Substitutions in a nanobody against a phage tail assembly protein

The target is a phage tail assembly protein from Zooshikellaceae.

Target sequence: MTTLNTVELKEPITRGKKTLDKISLREPRAGELRGLELMSIVRMDVNSLRILLPRISELNANEVDQLHPADLTKLASEITVFLAG

Starting nanobody, numbered sequentially along the chain: QVQLVESGGGLVQAGGSLRLSCAASGSISNFLFLGWYRQAPGKQRELVAAILRGGLTFYADSVKGRFTISRDNAKNTVYLQMNSLKPGDTAVYYCNLRRREGGDLQPYWGQGTQVTVSS

Co-folded model of the target and the binder:
Amino acid sequence: MTTLNTVELKEPITRGKKTLDKISLREPRAGELRGLELMSIVRMDVNSLRILLPRISELNANEVDQLHPADLTKLASEITVFLAG
Amino acid sequence: QVQLVESGGGLVQAGGSLRLSCAASGSISNFLFLGWYRQAPGKQRELVAAILRGGLTFYADSVKGRFTISRDNAKNTVYLQMNSLKPGDTAVYYCNLRRREGGDLQPYWGQGTQVTVSS
């Protein structure tokens, strides 16, 4: 069963005429983690998160760039939950 | 509400060892992230070591092979064994534990303990 975590954004982002106020994250598999160090994810490295989030959510890289810092931190925290099992 | 108290810091000569303890006022078994950070004067706080609930551990490159993080759920305590200490390890060390409370992963921080490594 694939686990999905939904994160409600403090500051929704705009996609055309639509507003994204909730982001669904799926558990990353080894393929999505390729090229990334797990330590960089755990320490919330912004560059690593910008690479990982489009692989495991509906966000694209440009939309990750638009996230409020608190929302990015919240998404990173949810990824850590997946790594904790 | 969980309170964290670090201990075990102090002054030590280079090459020496210290064991830091982070005692929690309640159970640590439901925390997803248990970690140690450090901050030297004029520098950003950095993650030194972490252990996740499932047992996966992480270490900063600068401490690999010298530091070991561990936990004792029965004593509600997280440890950082620091061996082969160098002057560059001088910093205030903080424990950080994270637990899901409601929909959010809530961080808890200790007050910090000073580690000073003299040459």

Every structure and effect described here comes from computation, not from measurement.

The first mutant changes G to L at position 54 in the binder's CDR2, where glycine forms a backbone-to-backbone hydrogen bond with target A84. The variant is predicted to lose affinity. It has no reliable modelled pose, but a greasy side chain may be a poor neighbor for the target's polar backbone. The starting sequence remains the working design.

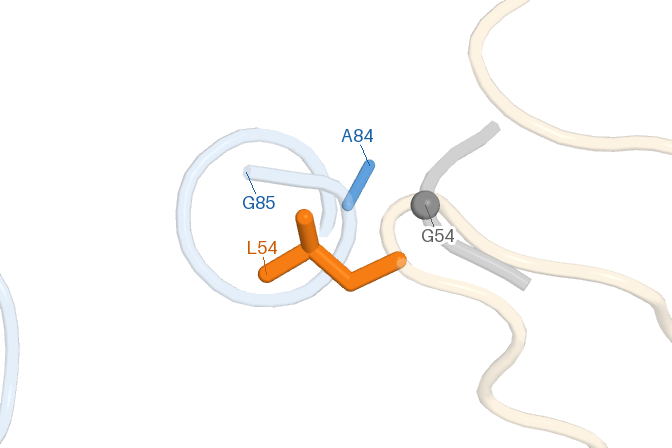
G to L at position 54, overlaid on the earlier pose near target A84 and G85, with the old residue gray, the new one orange and the target blue. Here and below, any dashes link polar atoms that lie close in one sampled model; only those that persist from model to model count as bonds in the text.

Also in CDR2, L56 only grazes target L83. Relative to the working design, L to A at position 56 makes the predicted interaction neither stronger nor weaker. Alanine has no lasting contact with the target, which suggests that the leucine contributes little. The substitution is not kept.

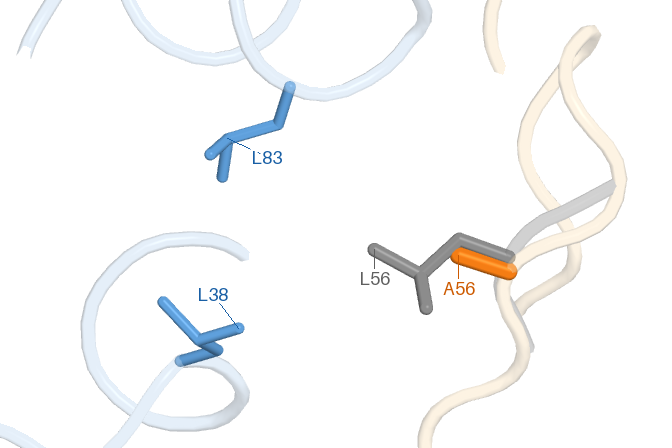
L to A at position 56, with target L38 and L83.

The next mutant puts N in place of G at position 54, the residue bonded to the backbone of target A84. Predicted binding rises. N54 hydrogen-bonds to the backbone of both L83 and A84 and rests against A84. Asparagine is not much smaller than leucine, so its polar amide probably makes the difference. This becomes the working design.

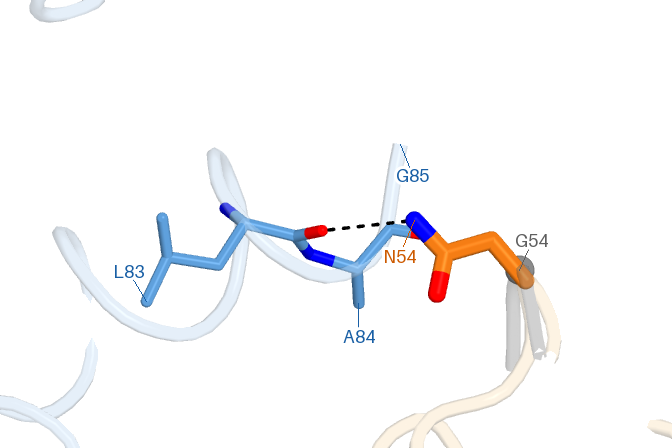
G to N at position 54, with target L83, A84 and G85.

Two CDR2 substitutions come together: R to T at position 53 and N to V at position 54. R53 hydrogen-bonds to the backbone of target G85, and N54 to that of L83 and A84. Modelled binding deteriorates sharply, with no dependable pose. Valine lacks the amide and threonine lacks arginine's reach, so either could be responsible. Both are discarded.

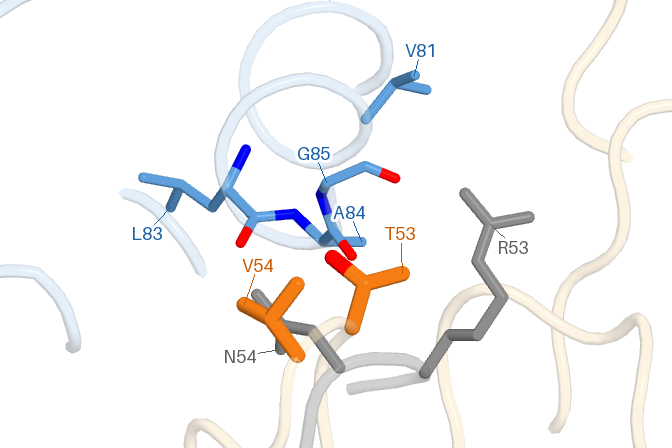
R to T at position 53 and N to V at position 54, overlaid on the earlier pose near target V81, L83, A84 and G85.

F58 in CDR2 lies against L38, M39 and V42, a hydrophobic patch on a target helix. With F to W at position 58, the variant is expected to lose much of its affinity. No convincing pose emerges. Tryptophan's double ring may be too bulky for this patch, and phenylalanine stays.

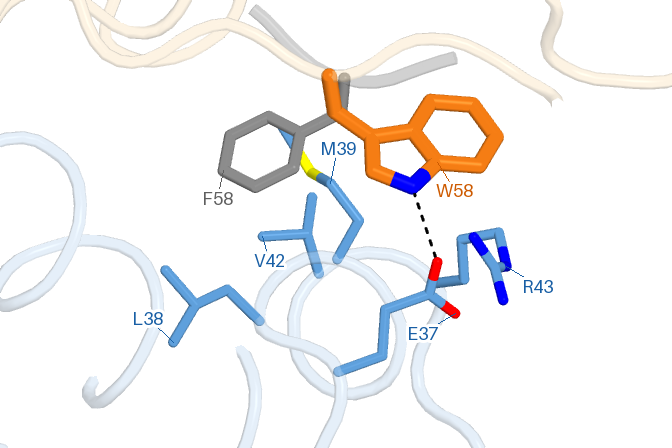
F to W at position 58, with target E37, L38, M39, V42 and R43.

Another mutant changes L to W at position 52, where the CDR2 leucine sits against target L83 and A84. This makes the predicted interaction far weaker, and the binder cannot be placed with confidence. A large ring could push the loop away from the target backbone that it bonds to. Leucine is retained.

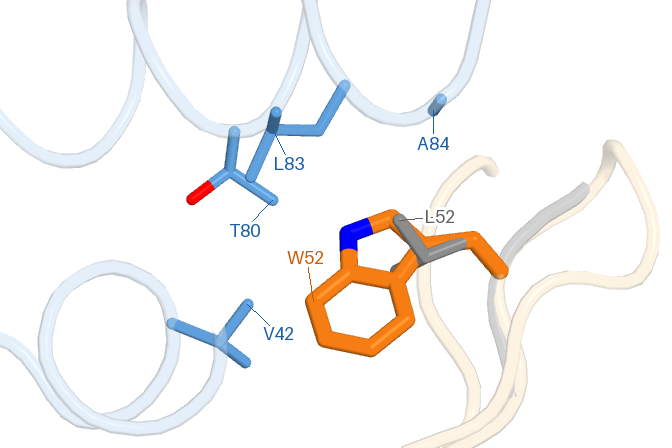
L to W at position 52, overlaid on the earlier pose near target V42, T80, L83 and A84.

F to Y at position 33 is next combined with R to Y at position 100. F33 in CDR1 touches target V42, while R100 in CDR3 forms a salt bridge with target E78. Predicted binding drops steeply, leaving no trustworthy pose. One substitution brings a hydroxyl to a nonpolar contact and the other removes a charge pair, but their effects cannot be separated. Neither is kept.

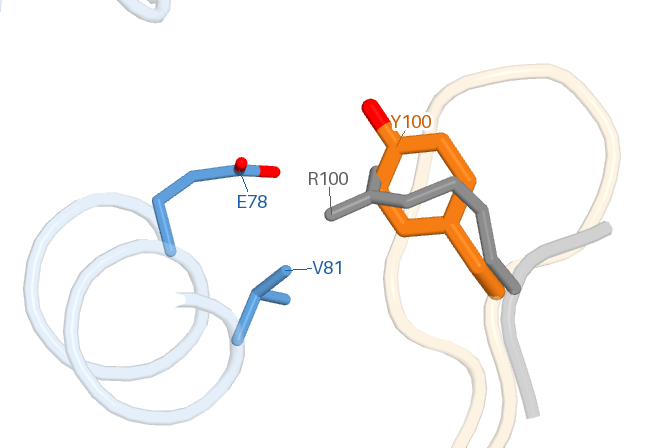
R to Y at position 100, with target E78 and V81.

F to Y at position 33, the V42 contact, is now paired with L to R at position 105, whose CDR3 leucine lies on target S77 and V81. Computed binding deteriorates greatly, and the pose is again uncertain. A charged side chain may sit badly against V81, although the tyrosine shared with the previous mutant could explain both results. The working design is unchanged.

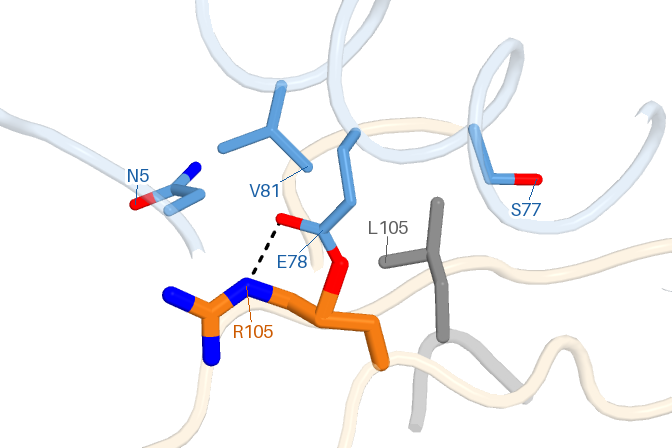
L to R at position 105, with target N5, S77, E78 and V81.

R98 in CDR3 makes only glancing contact with M44, in a target loop. The variant with R to I at position 98 is predicted to keep about the same affinity. I98 holds no steady contact, while the binder's L105 picks up one with target E78. Position 98 appears peripheral to the interface, and arginine stays.

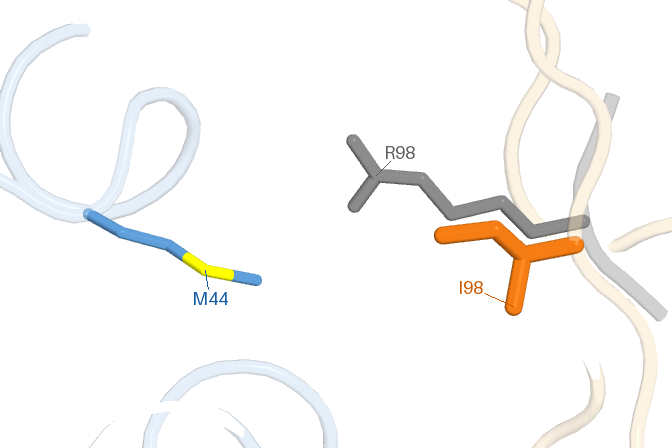
R to I at position 98, with target M44.

In CDR1, L32 rests on target V81 and A84. Relative to the working design, L to F at position 32 makes the predicted interaction far stronger. F32 lies against T80 and V81, and the binder's L105 again reaches E78. That second contact brought no evident benefit in the previous mutant, so the likelier cause is the broad ring fitting the helix surface. This mutant becomes the working design.

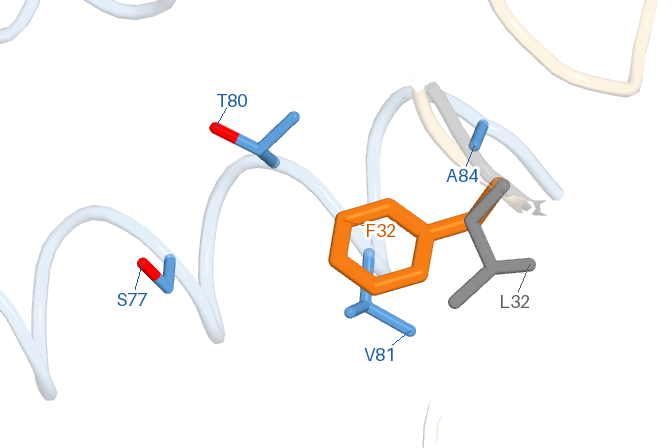
L to F at position 32, with target S77, T80, V81 and A84.

The next mutant combines F to L at position 32, the contact with target T80 and V81, and L to I at position 52, the contact with L83 and A84. Modelled binding drops heavily, and no pose is well supported. Undoing the phenylalanine could account for much of this, so the effect of isoleucine's different branching remains unknown. Both substitutions are dropped.

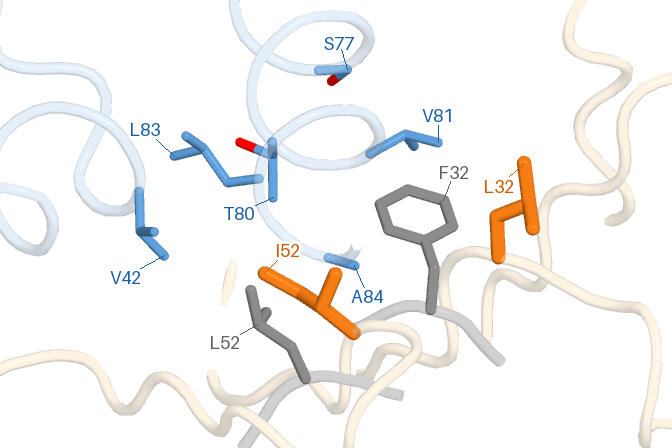
F to L at position 32 and L to I at position 52, with target V42, S77, T80, V81, L83 and A84.

F to L at position 58 comes together with L to F at position 105. F58 covers target L38, M39 and V42, and L105 touches S77, E78 and V81. Predicted binding improves. L58 keeps all three neighbors, while F105 adds K74 to those of the leucine. A better fit at either site is plausible, and neither substitution can be credited alone. Both enter the working design.

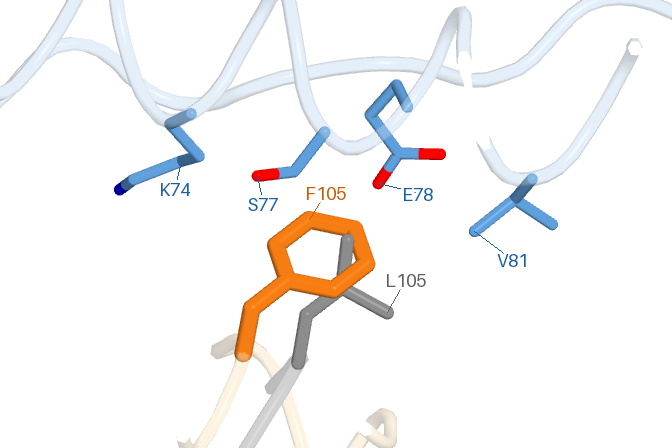
L to F at position 105, with target K74, S77, E78 and V81.

F to Y at position 33, beside target V42, is tried with F to W at position 105, where the ring spans K74, S77, E78 and V81. The variant is expected to lose a great deal of affinity. Y33 still touches V42, but W105 retains only S77. Tryptophan may fit the helix poorly, yet every mutant carrying Y33 has fared badly, so the cause is ambiguous. Both phenylalanines stay.

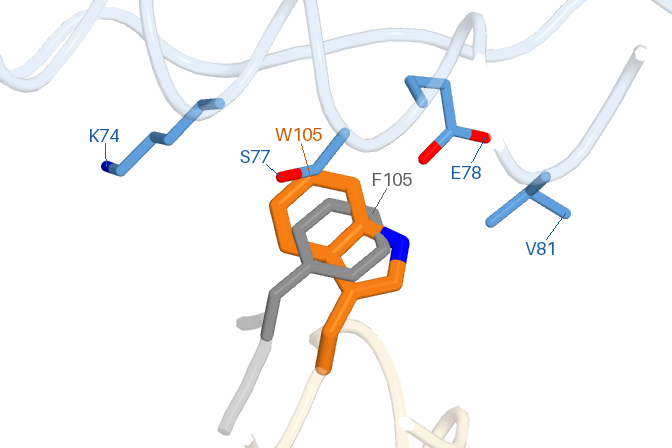
F to W at position 105, with target K74, S77, E78 and V81.

Position 52, which lies against target L83 and A84, now changes from L to D. The predicted interaction becomes far weaker, with no credible pose. Burying a carboxylate against nonpolar side chains is costly. Together with the tryptophan result, this suggests that the site needs both hydrophobicity and moderate size, and leucine remains.

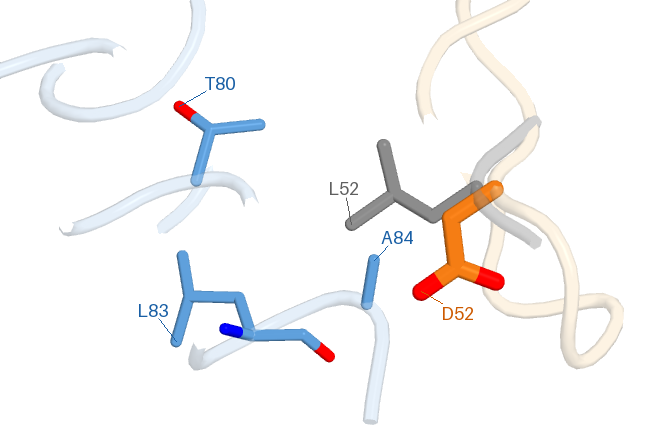
L to D at position 52, overlaid on the earlier pose near target T80, L83 and A84.

L58 contacts target L38, M39 and V42. Given L to S at position 58, predicted binding drops. Serine still touches L38 and M39 and gains a hydrogen bond to the M39 backbone, but it loses V42. The new bond apparently does not repay the lost hydrophobic coverage, so the substitution is set aside.

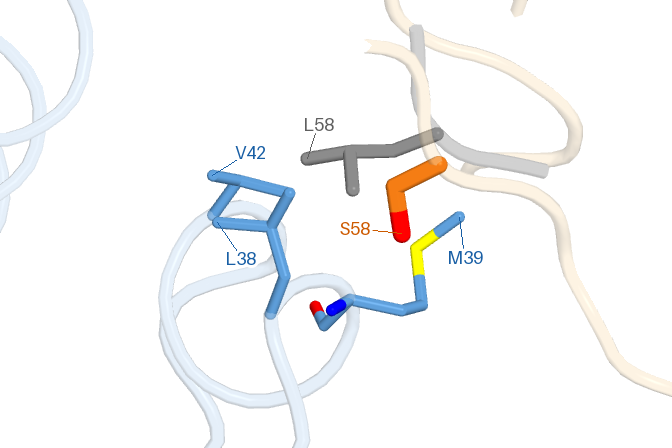
L to S at position 58, with target L38, M39 and V42.

The following mutant changes R to Y at position 53, where arginine hydrogen-bonds to the backbone of G85, the last residue of the target sequence. Modelled binding deteriorates severely, and the binder finds no settled pose. Arginine's flexibility and positive charge may suit this chain end in a way that a rigid, neutral ring cannot. R53 is kept.

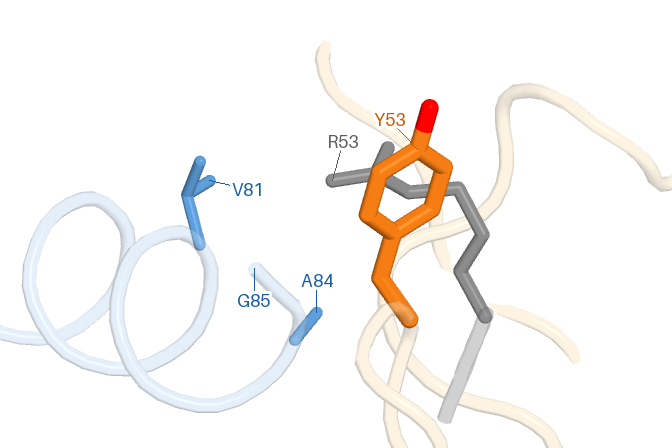
R to Y at position 53, overlaid on the earlier pose near target V81, A84 and G85.

F32 lies across target T80 and V81. The variant with F to V at position 32 is predicted to lose much of its affinity. Valine touches only V81. Like leucine, it misses T80, supporting the idea that this position needs a broad side chain as well as a hydrophobic one. Phenylalanine stays.

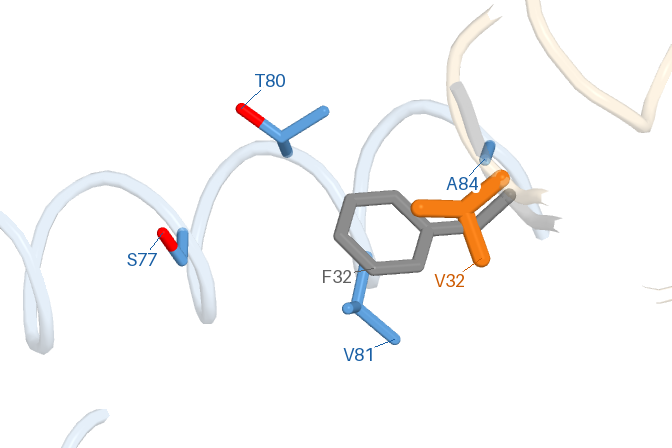
F to V at position 32, with target S77, T80, V81 and A84.

F105 touches target K74, S77, E78 and V81. Relative to the working design, F to I at position 105 leaves the predicted interaction about level. Isoleucine gives up K74 but holds the other three, and the binder's F32 gains contact with A84. An aromatic ring therefore seems optional at position 105. The substitution is not adopted.

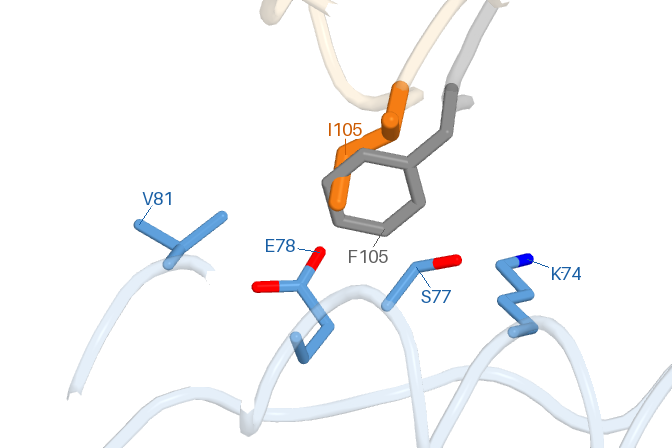
F to I at position 105, with target K74, S77, E78 and V81.

The best design overall carries L to F at position 32, G to N at position 54, F to L at position 58 and L to F at position 105. It is predicted to bind far better than the starting nanobody, with a confidently modelled interface.

Final sequence: QVQLVESGGGLVQAGGSLRLSCAASGSISNFFFLGWYRQAPGKQRELVAAILRNGLTLYADSVKGRFTISRDNAKNTVYLQMNSLKPGDTAVYYCNLRRREGGDFQPYWGQGTQVTVSS

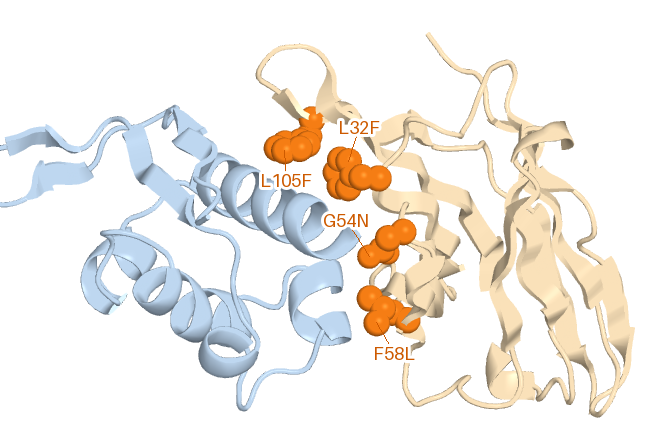
The final complex, with the target pale blue, the binder pale orange and the side chains that differ from the start as orange spheres.

The predictions favor a binder that covers two helical surfaces of this target with well-sized hydrophobic side chains. On the surface running from K74 to A84, they favor a broad ring at binder position 32 over target T80 and V81, leucine at 52 against L83 and A84, and phenylalanine or isoleucine at 105. On the other, binder L58 covers L38, M39 and V42, supported by F33 on V42 and by the unvaried framework residue L47 on M39, V42 and R43.

Polar contacts complete the modelled interface. Asparagine at binder position 54 and arginine at 53 are favored for bonding to the target backbone from L83 to G85. Binder R100 and D104 form salt bridges with target E78 and K74, though neither is tested alone. Positions 56 and 98 appear to matter little.

The predictions argue against tryptophan at 52 or 58, aspartate at 52, serine at 58, valine at 32, tyrosine at 53 and leucine at 54. Tyrosine at 33 and arginine or tryptophan at 105 also warrant caution, although they are seen only in double mutants.